Interviewer: The binder covers a largely helical face of integration host factor subunit alpha from Eubacteriales, along with a neighboring strand and loops. The starting design is a 68-residue minibinder.

The target sequence is: MKKSEFAAMVAERAGIRKKDAEYIVDLTFRCLSDALAQGERVSVSGFGVFETRERAARTGRVPSTGEQIEIPAAQVPVFKPAKQLKEKVNPS

The starting binder is: SETIEKLVKLLEDNGLDALAKELKEAAAKGDAAKISSIIVNTIMEFLSSGNSKALRELIDILREAENQ

How do they meet?

Designer: The binder's third helix lies against target Leu27, Cys31, Leu32, Val42 and Val44, and its fourth runs past Asp20, Tyr23 and Arg30. All structures and binding outcomes here are computed, and none is measured.

Interviewer: The first mutant swaps binder Leu47 to Met and Ser52 to His. Leu47 grazes target Val10 and Ala14, and Ser52 grazes Ala14, Gly15 and Ile16. What happens?

Designer: It is predicted to bind far worse. His52 hydrogen-bonds to the target's Ala14 backbone, but Met47 only brushes Val10, and binder Ile43 loses target Leu27. The new bond may not repay that lost packing.

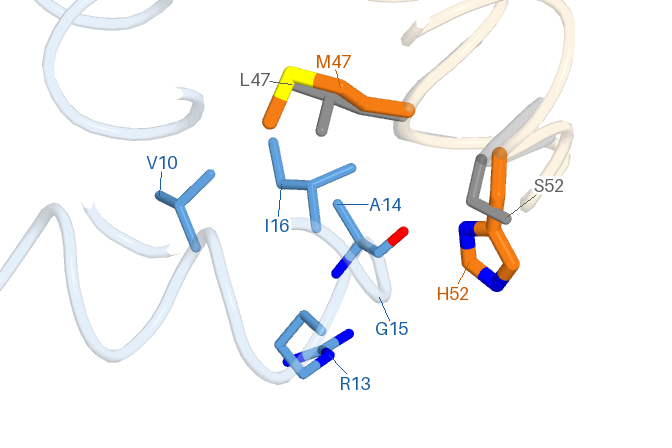
Ser52 to His and Leu47 to Met near target Val10, Ala14 and Ile16, with old side chains gray, new ones orange and target residues blue. These views use one predicted model apiece and draw its polar contacts as dashes; the description keeps to bonds found in a majority of the models.

Interviewer: What about binder Ala32 to Val with Ser37 to Ile? Ala32 lightly meets target Gln38, and Ser37 skims Ala35 and Glu40 through Val42.

Designer: The calculation strongly disfavors it. Val32 has no stable partner, while Ile37 settles against target Ala35, Glu40 and Val42. Binder Ile39 and Val40 both lose target Cys31, and the Lys34 salt bridge goes, so the added bulk may displace the helix.

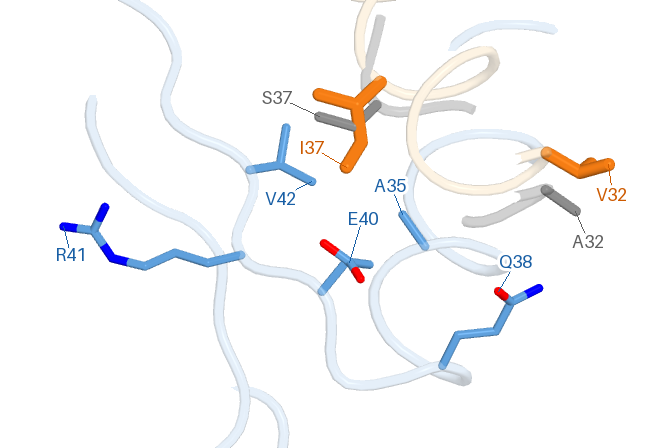
Ser37 to Ile and Ala32 to Val beside target Ala35, Gln38, Glu40 and Val42.

Interviewer: Take binder Lys34 to Glu and Leu47 to Phe. Lys34 forms a salt bridge with target Glu40, and Leu47 grazes Val10 and Ala14.

Designer: Predicted binding is sharply reduced. Phe47 rests more fully on target Val10 and Ala14, but binder Ile43 loses Leu27. Glu34 replaces an attraction to target Glu40 with a like charge, a plausible part of the cost.

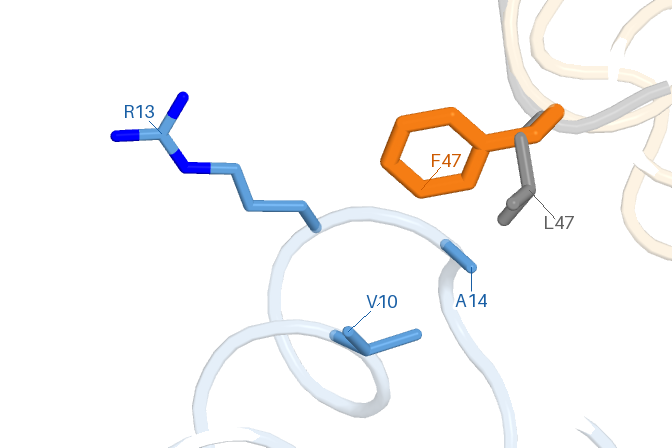
Leu47 to Phe beside target Val10, Arg13 and Ala14.

Interviewer: And binder Ser36 to Trp with Ser37 to His? Ser36 sits against target Cys31, and Ser37 skims Ala35 and the stretch around Glu40.

Designer: That is predicted to bind much worse, with no reliable placement of the binder. Two rings may simply not fit where the serines lie close to the target.

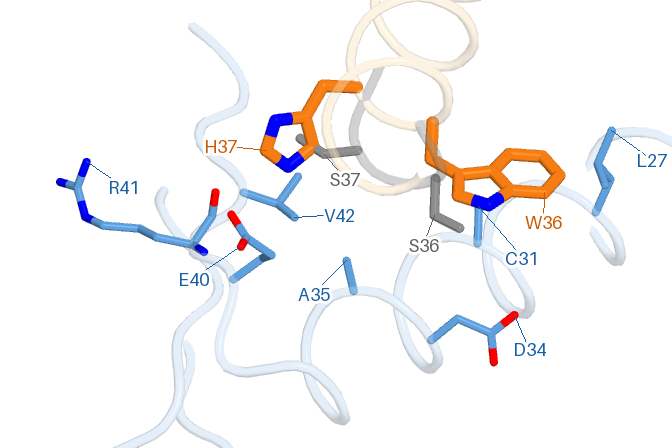
Ser36 to Trp and Ser37 to His near target Cys31, Ala35 and Glu40.

Interviewer: Consider binder Ile59 to Glu and Leu62 to Phe. Ile59 contacts target Asp20, Tyr23 and Ile24, and Leu62 contacts Tyr23 and Leu27.

Designer: This mutant is favored by the calculation and becomes the baseline. Phe62 keeps target Tyr23 and Leu27, perhaps covering them more fully, and binder Ser36 gains Ala35. Glu59 lies against Tyr23 and the like-charged Asp20, while binder Arg63 loses its salt bridge to Asp20. The contacts don't clearly explain the gain.

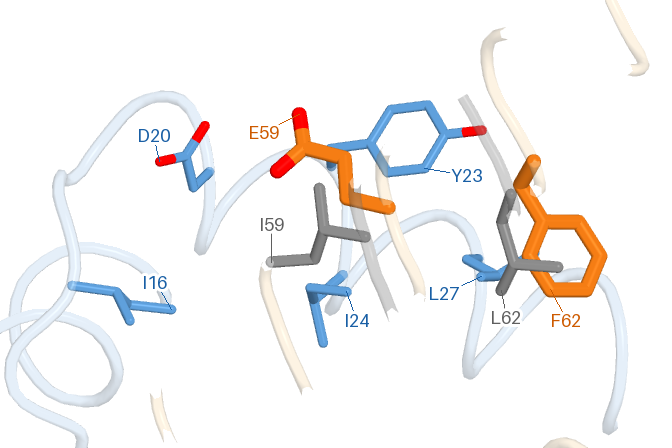
Ile59 to Glu and Leu62 to Phe against target Asp20, Tyr23, Ile24 and Leu27.

Interviewer: From there, what about binder Met44 to Gln and Phe62 to Lys? Met44 touches target Val44, and Phe62 covers Tyr23 and Leu27.

Designer: Predicted binding is greatly reduced, and the complex has no trustworthy arrangement. Both swaps bring polar groups to hydrophobic contacts, where shedding water is probably costly.

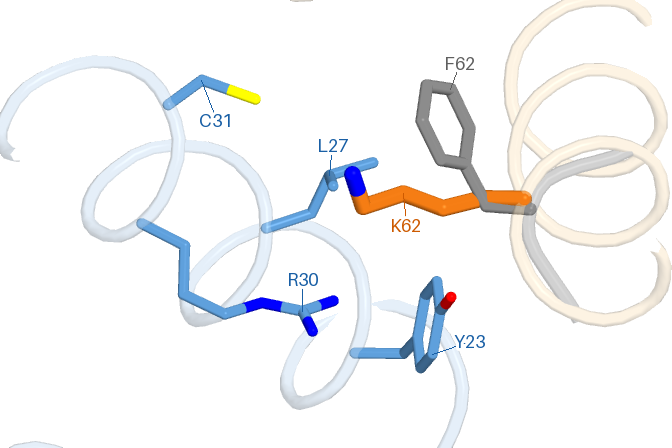
Phe62 to Lys, laid onto the earlier design's pose, near target Tyr23, Leu27 and Arg30.

Interviewer: Suppose binder Asn41 goes to His and Glu66 to Lys. Asn41 brushes the target strand from Val42 to Val44, while Glu66 hydrogen-bonds to Tyr23 and pairs with Arg30.

Designer: It is heavily disfavored by the calculation, which leaves the binder's position uncertain. Lysine would bring a positive charge toward target Arg30, a likely penalty, though His41 could contribute too.

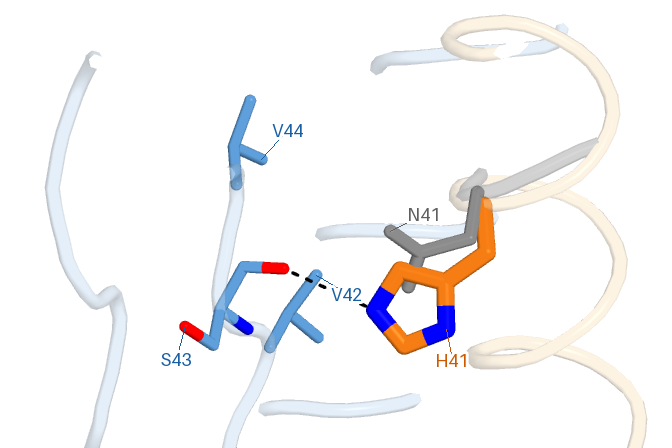
Asn41 to His beside target Val42, Ser43 and Val44.

Interviewer: How about binder Ala32 to Thr and Phe62 to Met? Ala32 just reaches target Gln38, and Phe62 lies over Tyr23 and Leu27.

Designer: Predicted binding is improved, and both swaps join the baseline. Thr32 hydrogen-bonds to target Gln38, which the similarly shaped valine could not do with its side chain. Met62 keeps Tyr23 and Leu27, so an aromatic ring seems unnecessary. Either swap could account for the gain.

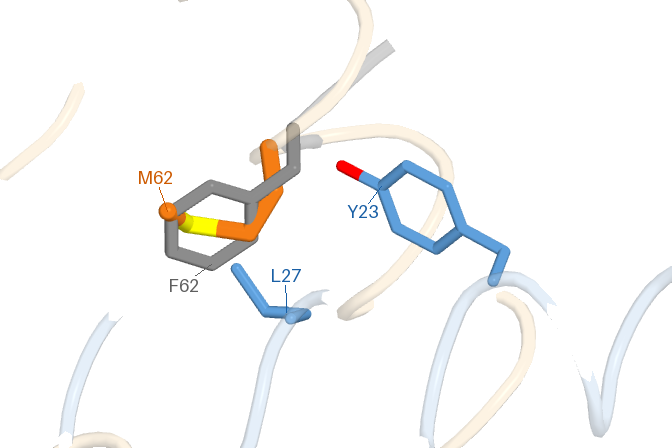
Phe62 to Met against target Tyr23 and Leu27.

Interviewer: Now binder Val40 to Ile and Glu59 to Val. Val40 nestles among target Cys31, Leu32 and Val42, and Glu59 touches Asp20 and Tyr23.

Designer: The mutant is predicted to bind worse. Ile40 keeps the same partners and Val59 adds target Ile24, but binder Ile43 loses Thr28 and Ser36 loses Ala35. Isoleucine's extra carbon may crowd a snug site.

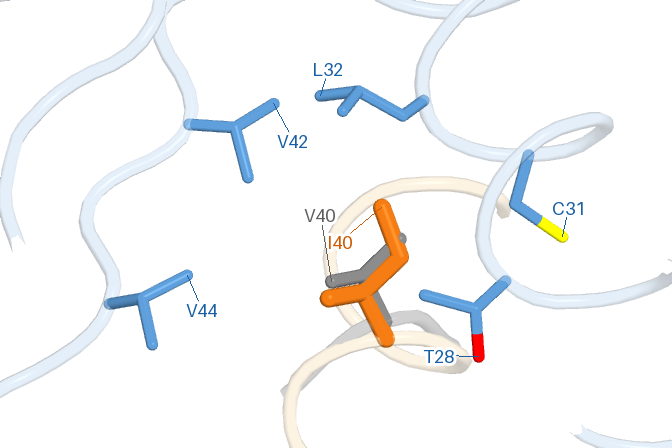
Val40 to Ile among target Cys31, Leu32 and Val42.

Interviewer: What of binder Leu47 to Phe with Leu55 to Ser? Leu47 grazes target Val10 and Ala14, and Leu55 leans on Ile24.

Designer: The calculation disfavors it by a wide margin and finds no dependable binding geometry. Serine would give up hydrophobic cover for target Ile24. Phe47 was in an earlier disfavored mutant too, so either swap may be responsible.

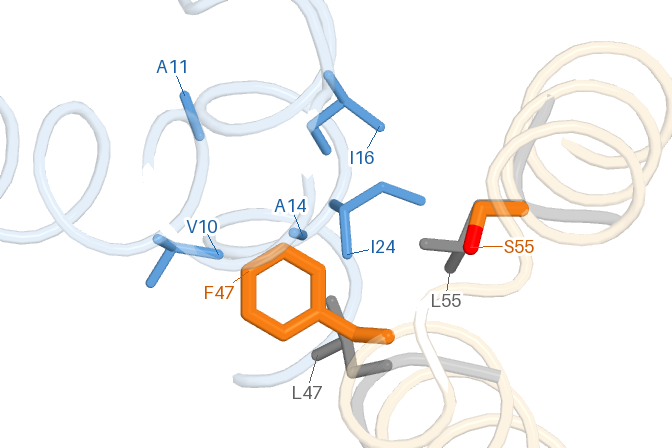
Leu47 to Phe and Leu55 to Ser, laid onto the earlier design's pose, near target Val10, Ala14 and Ile24.

Interviewer: Take binder Ala54 to Gly with Glu59 to Val. Ala54 has no lasting target contact, and Glu59 adjoins Asp20 and Tyr23.

Designer: Predicted binding is essentially unchanged, so the baseline stays. Gly54 remains out of contact, and Val59 reaches target Ile24. Binder Arg63 gains a salt bridge to Asp20 as Arg56 loses one, which may even out.

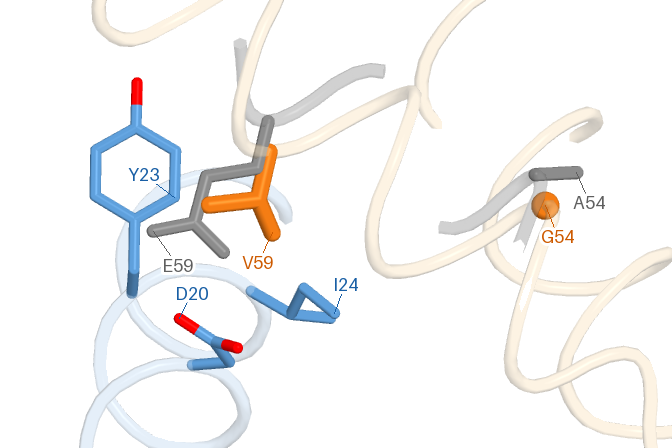
Glu59 to Val and Ala54 to Gly, with target Asp20, Tyr23 and Ile24.

Interviewer: And binder Ile39 to Val with Glu66 to Ser? Ile39 touches target Cys31, and Glu66 engages Tyr23 and Arg30.

Designer: Predicted binding is reduced. Val39 still meets target Cys31, but Ser66 holds neither of glutamate's partners, and binder Leu55 loses Ile24. The missing hydrogen bond and salt bridge are the likeliest cause.

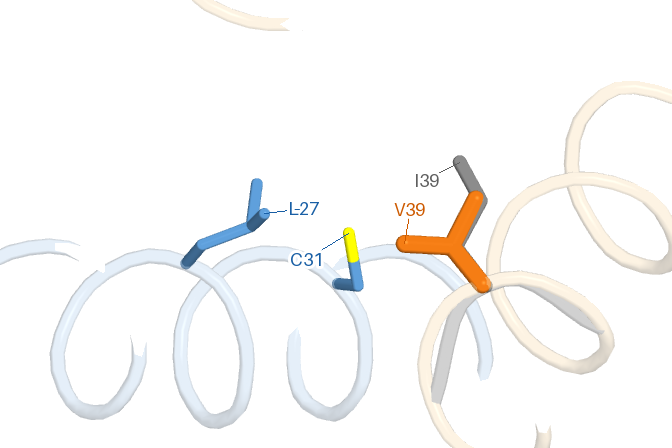
Ile39 to Val near target Leu27 and Cys31.

Interviewer: What about binder Ala18 to Asp with Glu59 to Val? Ala18, in the second helix, has no regular target partner, and Glu59 meets Asp20 and Tyr23.

Designer: It is predicted to bind about as well as the baseline, which stands. Asp18 stays clear of the target, Val59 adds Ile24, and the salt bridge to Asp20 again passes from binder Arg56 to Arg63. Position 59 appears tolerant.

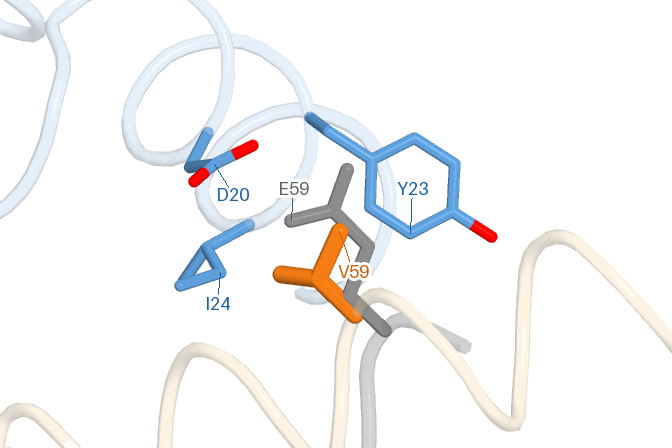
Glu59 to Val beside target Asp20, Tyr23 and Ile24.

Interviewer: Then binder Ala33 to Gly with Glu59 to Val. Ala33 rests against target Gln38 and Glu40, and Glu59 against Asp20 and Tyr23.

Designer: Predicted binding is about the same, and neither swap is kept. Gly33 trades side-chain packing for a backbone hydrogen bond to target Gln38, and Val59 again reaches Ile24. Since Val59 keeps appearing in neutral mutants, Ile40 probably caused the earlier drop when the two were paired.

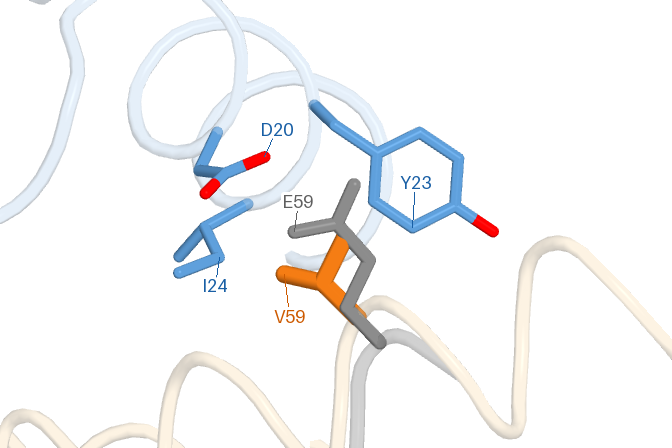
Glu59 to Val with target Asp20, Tyr23 and Ile24.

Interviewer: Consider binder Lys34 to His and Leu47 to Met. Lys34 lies along target Glu40 and pairs with its charge, and Leu47 grazes Val10 and Ala14.

Designer: This one is disfavored by the calculation. Met47 contacts target Val10, and His34 still touches Glu40 but forms no salt bridge. Histidine is mostly uncharged at neutral pH, so the lost attraction may matter, though Met47 could share the blame.

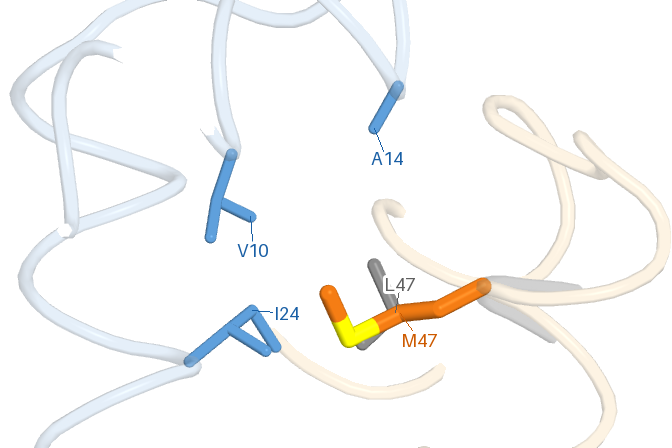
Leu47 to Met near target Val10, Ala14 and Ile24.

Interviewer: And binder Val40 to Ile with Met62 to Ala? Val40 contacts target Cys31, Leu32 and Val42, and Met62 spans Tyr23 and Leu27.

Designer: It is predicted to bind far worse. Ile40 keeps its partners, but Ala62 reaches only target Tyr23, and binder Leu55 loses Ile24. Uncovering Leu27 probably adds to any crowding from Ile40.

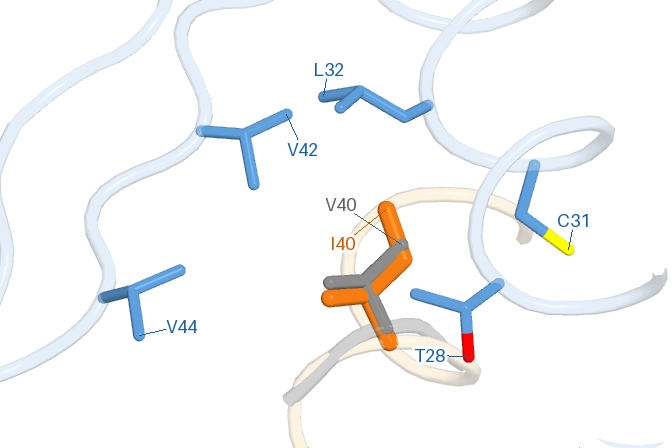
Val40 to Ile surrounded by target Thr28, Cys31, Leu32 and Val42.

Interviewer: Which design comes out best overall?

Designer: The one carrying Ala32 to Thr, Ile59 to Glu and Leu62 to Met. It is predicted to bind better than the start, with a confidently modelled interface.

Its sequence is: SETIEKLVKLLEDNGLDALAKELKEAAAKGDTAKISSIIVNTIMEFLSSGNSKALRELEDIMREAENQ

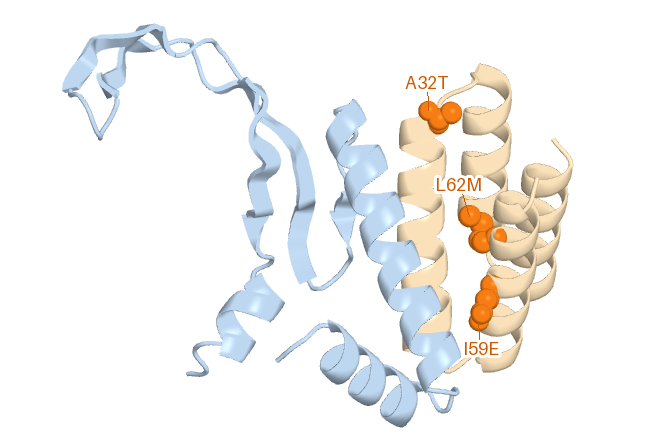
The final complex, with the target pale blue, the binder pale orange and side chains that differ from the start as orange spheres.

Interviewer: So what does this target want from a binder?

Designer: The predictions favor a hydrophobic center: binder Ile39 and Val40 at target Cys31, Ile43 at Leu27 and Thr28, Met44 at Val44, and Leu55 at Ile24. Position 62 suits a sizable nonpolar side chain, such as Met or Phe, spanning target Tyr23 and Leu27. At the edges, they favor binder Lys34 opposite Glu40, Glu66 opposite Tyr23 and Arg30, and Thr32 hydrogen-bonding to Gln38. Position 59 accepts Glu or Val.

They argue against bulk at binder positions 36, 37 and 40, polar replacements in the center, shrinking position 62, and removing or reversing the charges at 34 and 66. No mutant replacing Leu47 is favored either. Every swap came in a pair, so these preferences for single positions remain inferences.